# Fitting a nanobody to an acidic, aromatic site on an SRPBCC protein

This site asks a binder to cover several carboxylates, which are costly to take out of water without a partner, while also fitting against aromatic rings. Much of it is built from loops, so there are exposed backbone groups to satisfy as well. The target is an SRPBCC domain-containing protein from Bacteroidota, possibly one domain of a longer chain. Nothing here is measured in a lab: the structures and the effect of each mutation are all computed predictions.

Target sequence: MQLTEFTKIEHFHVPAKKVYSSWLNSNKHSEMTGGEAEIEPKINSEFTAWDGYISGKIIELEEDHLIVMQWRTDEFDEEDEDSLVTIQLTPTEDGCELTLIHQNIPANQPDYNIGWTEHYFKPMKEYFQS

Starting nanobody: QVKLEESGGGLVQAGRSLRLSCAASEHSDSIRALGWFRQAPGKERESVAVIKTIKGSTSYADSVKGRFTISRDNAKKTLYLQMNSLKPEDTAVYYCAAKYYPRGKFSSWGQGTQVTVSS

Numbering runs sequentially along each chain, with no antibody scheme. In the starting model, nanobody residues R32, K52, K55 and K99 face the target's acidic loop of D74, E75 and D77. CDR3 residues 101 to 105 lie across target W50, D51, Y53 and H119. Each design is made from the running best and compared with it, and every mutation is in the nanobody.

## CDR1 and the CDR3 tip

The first design is R32N, in CDR1, where the arginine forms a salt bridge with target E75. The modelled interface improves, and this becomes the running best. The asparagine only grazes target Y53, D74 and E75, so the contacts do not explain the gain. Evidently this salt bridge is dispensable in the model.

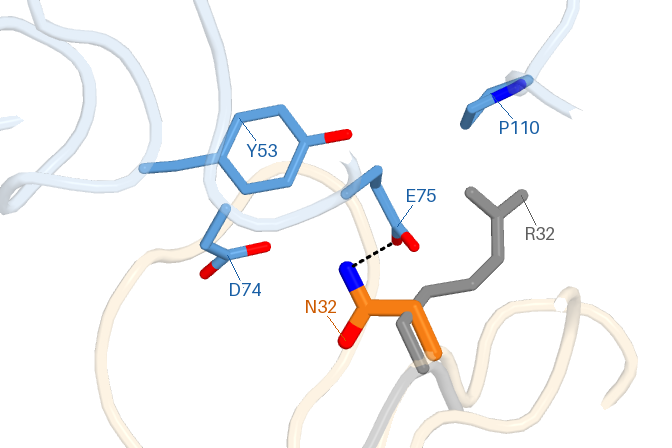
R32N near target Y53, D74 and E75, with the old side chain gray, the new one orange and target residues blue. Throughout, dashed lines are the polar contacts of just the one model drawn; some don't hold up in repeat predictions, and the text doesn't count them.

Y101H changes a CDR3 tyrosine that rests against target Y53, P110 and H119. The modelled interface deteriorates sharply, and the nanobody can no longer be placed with confidence. Histidine is smaller and more polar, and probably cannot span those three rings as tyrosine does.

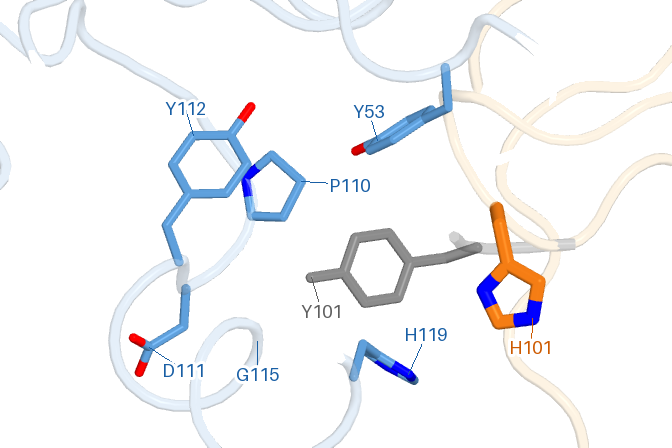
Y101H laid onto the earlier pose, with target Y53, P110 and H119.

Y101P puts proline in place of the same tyrosine, between target Y53, P110 and H119. Again the modelled interface deteriorates, though less severely. Proline keeps only the Y53 contact, while nanobody N32 gains a hydrogen bond to target D74 and packs against E75. Its nonpolar ring may preserve some of the fit, but it lacks the tyrosine's reach.

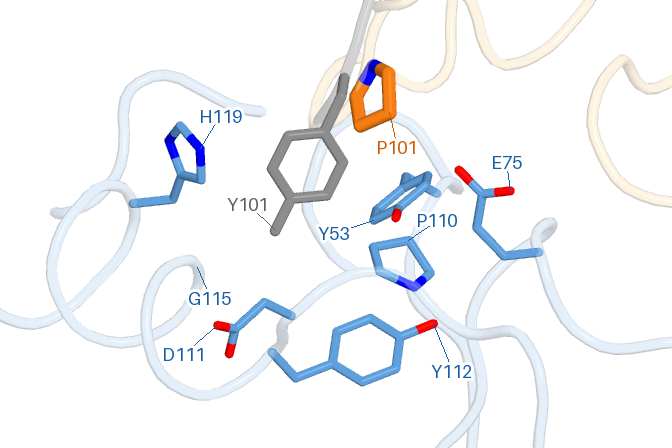
Y101P with target Y53, P110 and H119.

The next design combines P102A and G104R. The proline lies against target W50 and H119, and the glycine makes a backbone-to-backbone hydrogen bond with W50. The modelled interface deteriorates badly, leaving no reliable pose. Either mutation could disturb the loop's shape, and this pair cannot separate them.

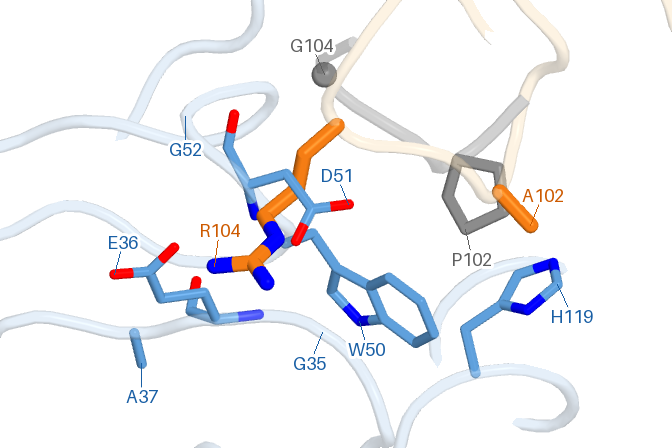
P102A and G104R laid onto the earlier pose, with target W50, D51 and H119.

## CDR2 and the other side of CDR3

T53V and I54L come together in CDR2. Nanobody T53 has no consistent target contact, and I54 just brushes target E75 and P110. The modelled interface improves, and both mutations join R32N in the running best. V53 still makes no consistent contact, but L54 now packs against target Q109 and P110. Leucine branches farther from the backbone than isoleucine, which may suit this surface, although a contribution from V53 cannot be excluded.

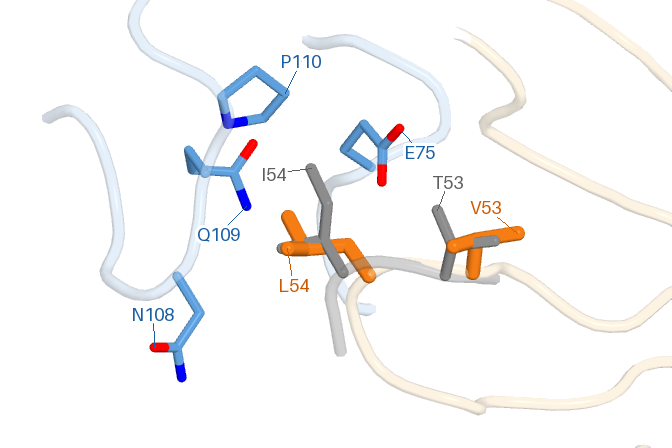
T53V and I54L near target E75, Q109 and P110.

G104L gives a side chain to the glycine whose backbone pairs with target W50. The result is a steep deterioration of the modelled interface, with no trustworthy placement. Glycine allows close backbone approach and unusual torsion angles, and leucine could obstruct either.

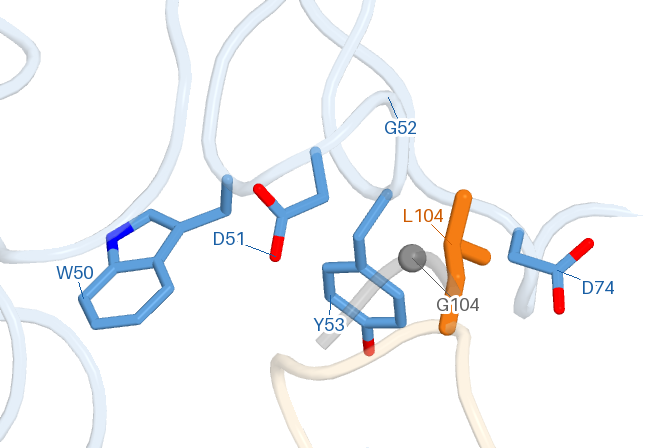
G104L with target W50, D51 and Y53.

L54V shortens the leucine lying against target Q109 and P110. Here the modelled interface deteriorates. Valine holds no consistent contact, and a new hydrogen bond from nanobody N32 to target E75 does not compensate. Valine and isoleucine both branch next to the backbone and neither packs well here, which suggests that leucine's shape matters.

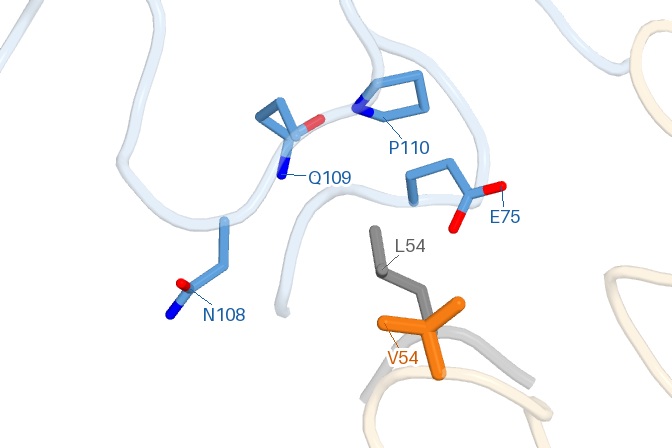
L54V with target Q109 and P110.

## The charged flanks and the contact with target W50

N32D is paired with K105T. The asparagine sits loosely beside target Y53, D74 and E75, while the lysine forms a salt bridge with target E36 and lies against D51. Together they make the modelled interface deteriorate markedly. D32 brings negative charge close to D74 and E75, and T105 loses the E36 bridge and hardly meets D51. Nanobody K52 gains salt bridges to D74 and E75, but these are not enough. Both mutations make the binder more negative against an acidic surface, so either may be responsible.

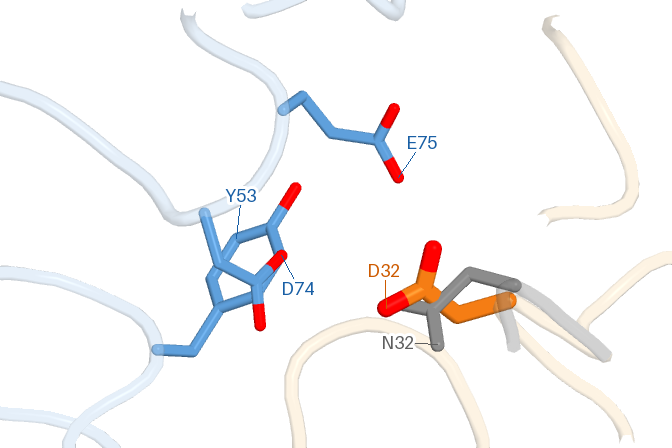
N32D with target Y53, D74 and E75.

P102E replaces the proline, which in the running best touches target W50, Y53 and H119. A large deterioration of the modelled interface follows, and the pose becomes uncertain. Glutamate probably loses both the ring-against-ring packing and proline's restraint on the loop, and it adds an acid to an acidic site.

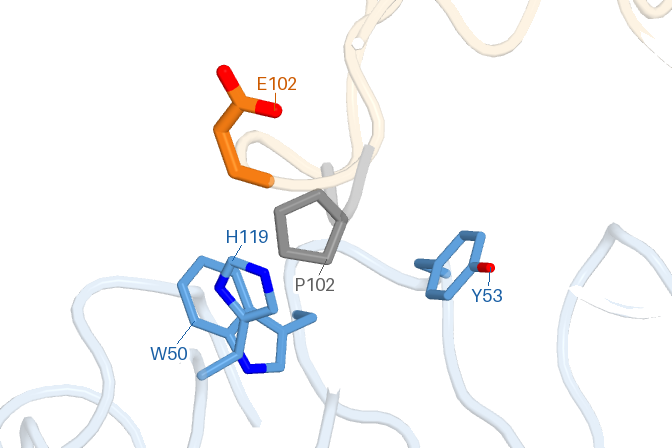
P102E laid onto the earlier pose, with target W50, Y53 and H119.

G104L and K105T jointly change the glycine bonded to target W50 and the lysine that meets target E36 and D51. The modelled interface deteriorates heavily, with no dependable pose. G104L does this alone, so we learn little about the threonine.

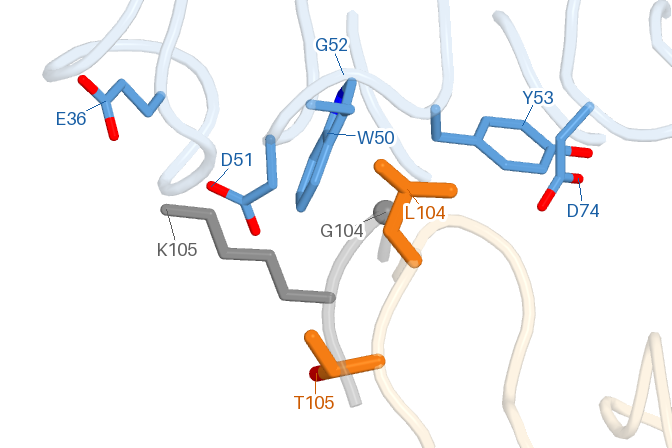
G104L and K105T with target E36, W50 and D51.

Another design takes G104L with K105E, altering the same contacts to target W50, E36 and D51. Once more the modelled interface deteriorates greatly and placement is uncertain. A glutamate should be repelled by those two acids, but the leucine masks any such effect.

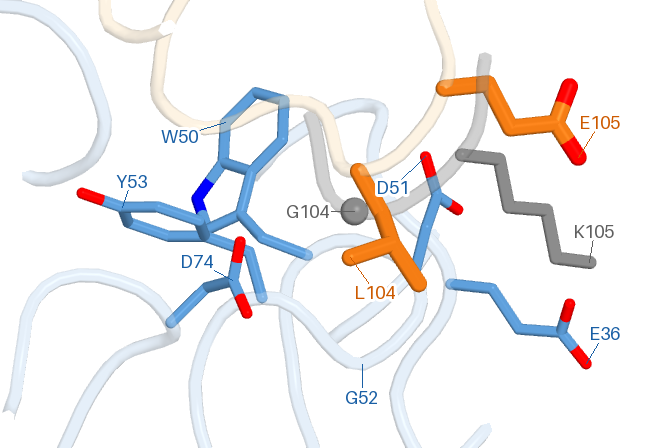
G104L and K105E with target E36, W50 and D51.

G104K puts a flexible, positive side chain on the glycine that pairs with target W50, near D51. The modelled interface deteriorates drastically, and no convincing pose emerges. A complementary charge does not rescue the position, which points to a constraint of space or backbone geometry.

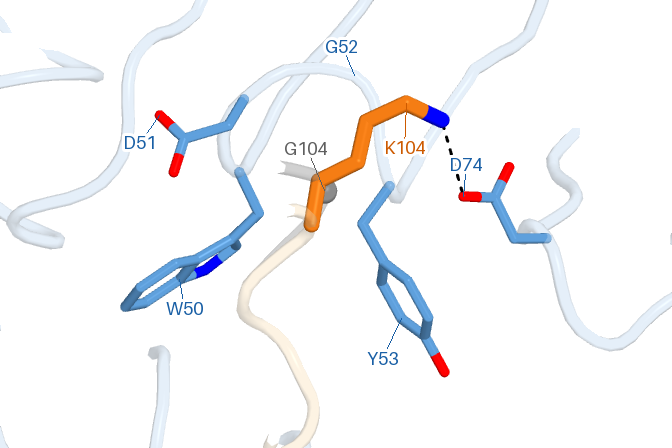
G104K with target W50, D51 and D74.

## Around target D74 and Y53

K99R changes a CDR3 lysine that forms a salt bridge with target D74. With it the modelled interface improves, and the mutation is carried into the running best. Arginine keeps the bridge, and nanobody K52 now also packs against D74 and forms its own salt bridge to it. The guanidinium group offers more hydrogen-bond donors than lysine's amine, and may hold the aspartate where both residues can reach it.

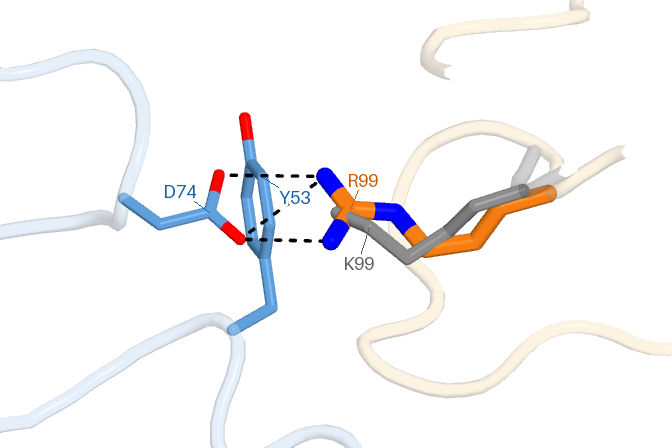
K99R with target Y53 and D74.

Y101S returns to the tyrosine spanning target Y53, P110 and H119. The modelled interface deteriorates severely, and the nanobody has no well-defined position. Serine keeps a hydroxyl but no ring. Taken with histidine and proline, this suggests that the broad aromatic surface is what counts.

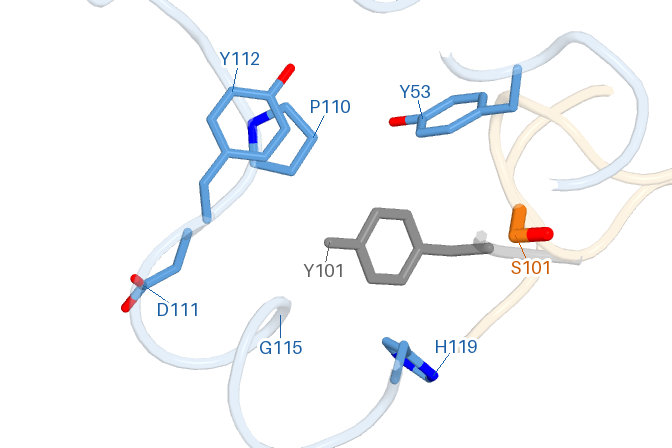
Y101S laid onto the earlier pose, with target Y53, P110 and H119.

K52H alters the CDR2 lysine that engages target D74 through packing, a salt bridge and a hydrogen bond to its backbone. This time the modelled interface deteriorates. Histidine retains only the packing, probably because it is shorter and mostly uncharged at neutral pH.

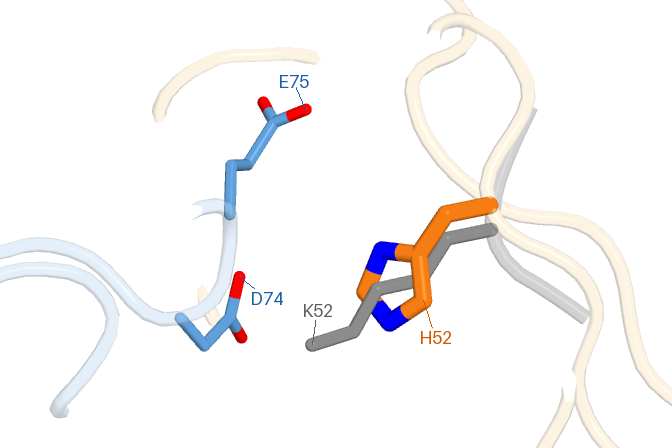
K52H with target D74 and E75.

## The CDR1 edge and the CDR3 backbone

S28D changes a CDR1 serine with no consistent target contact. The modelled interface is essentially unchanged, and the running best keeps its serine. The aspartate also stays clear of the target, so added negative charge seems tolerable at this distance.

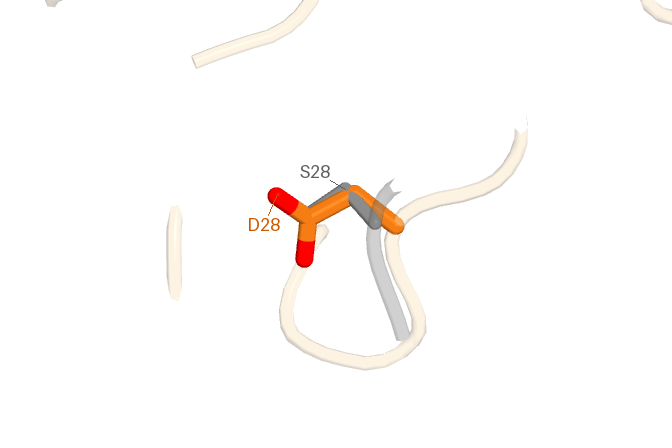
S28D, with no target residue close enough to be drawn.

R103G removes an arginine that hydrogen-bonds to the backbone of target G34, lies against W50 and forms a salt bridge with D51. The modelled interface deteriorates by a wide margin. Glycine makes only glancing contact with target W50, D51 and Y53, and nanobody K52 loses its bridge to target D74. The arginine appears to anchor the loop, and may help to seat CDR2 as well.

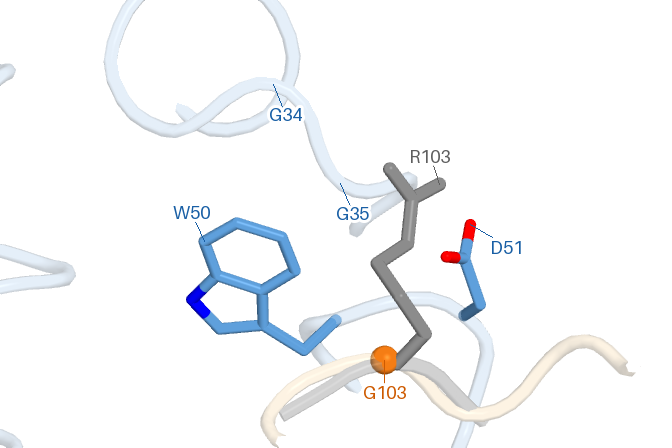
R103G with target G34, W50 and D51.

G104N puts asparagine at the glycine that hydrogen-bonds to the backbone of target W50. The modelled interface deteriorates sharply, with no credible pose. Asparagine can often adopt glycine-like backbone angles, so this result hints that there is simply no room for a side chain.

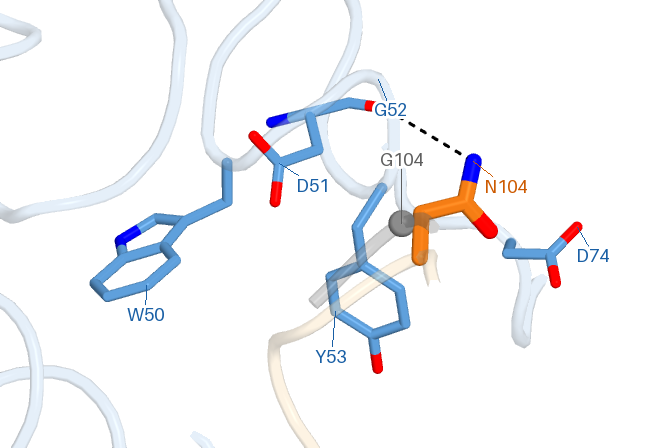
G104N with target W50, D51 and Y53.

## What this target wants

The best design overall carries R32N, T53V, I54L and K99R. Its modelled interface is much improved over the start, although the prediction is only moderately confident.

Final nanobody: QVKLEESGGGLVQAGRSLRLSCAASEHSDSINALGWFRQAPGKERESVAVIKVLKGSTSYADSVKGRFTISRDNAKKTLYLQMNSLKPEDTAVYYCAARYYPRGKFSSWGQGTQVTVSS

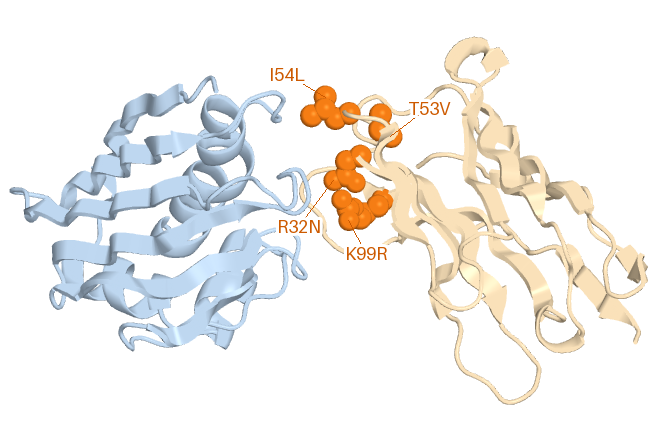
The final complex, with the target pale blue, the nanobody pale orange and side chains that differ from the start as orange spheres.

The predictions favor a closely fitted CDR3 tip. Nanobody position 101 wants tyrosine across target Y53, P110 and H119, and position 102 wants proline against W50, Y53 and H119. Position 103 wants arginine, which combines packing, a backbone hydrogen bond and a salt bridge to target D51. Position 104 wants glycine to pair with the W50 backbone, and every side chain tried there, whether nonpolar, polar or positive, comes with a large predicted loss.

Around that core, the models favor long positive side chains at nanobody positions 52 and 99, with lysine and arginine converging on target D74. Leucine at 54 supplies packing against target Q109 and P110. Nanobody K55, which meets target E75, D77 and N108, and K105, beside target D51, also contribute contacts, though neither is tested alone.

Positive charge is not favored everywhere, since neutral asparagine does better than arginine at nanobody position 32. The predictions argue against shrinking the side chains at 54, 101 or 103, against any side chain at 104 and, more tentatively, against placing acids beside the target's carboxylates.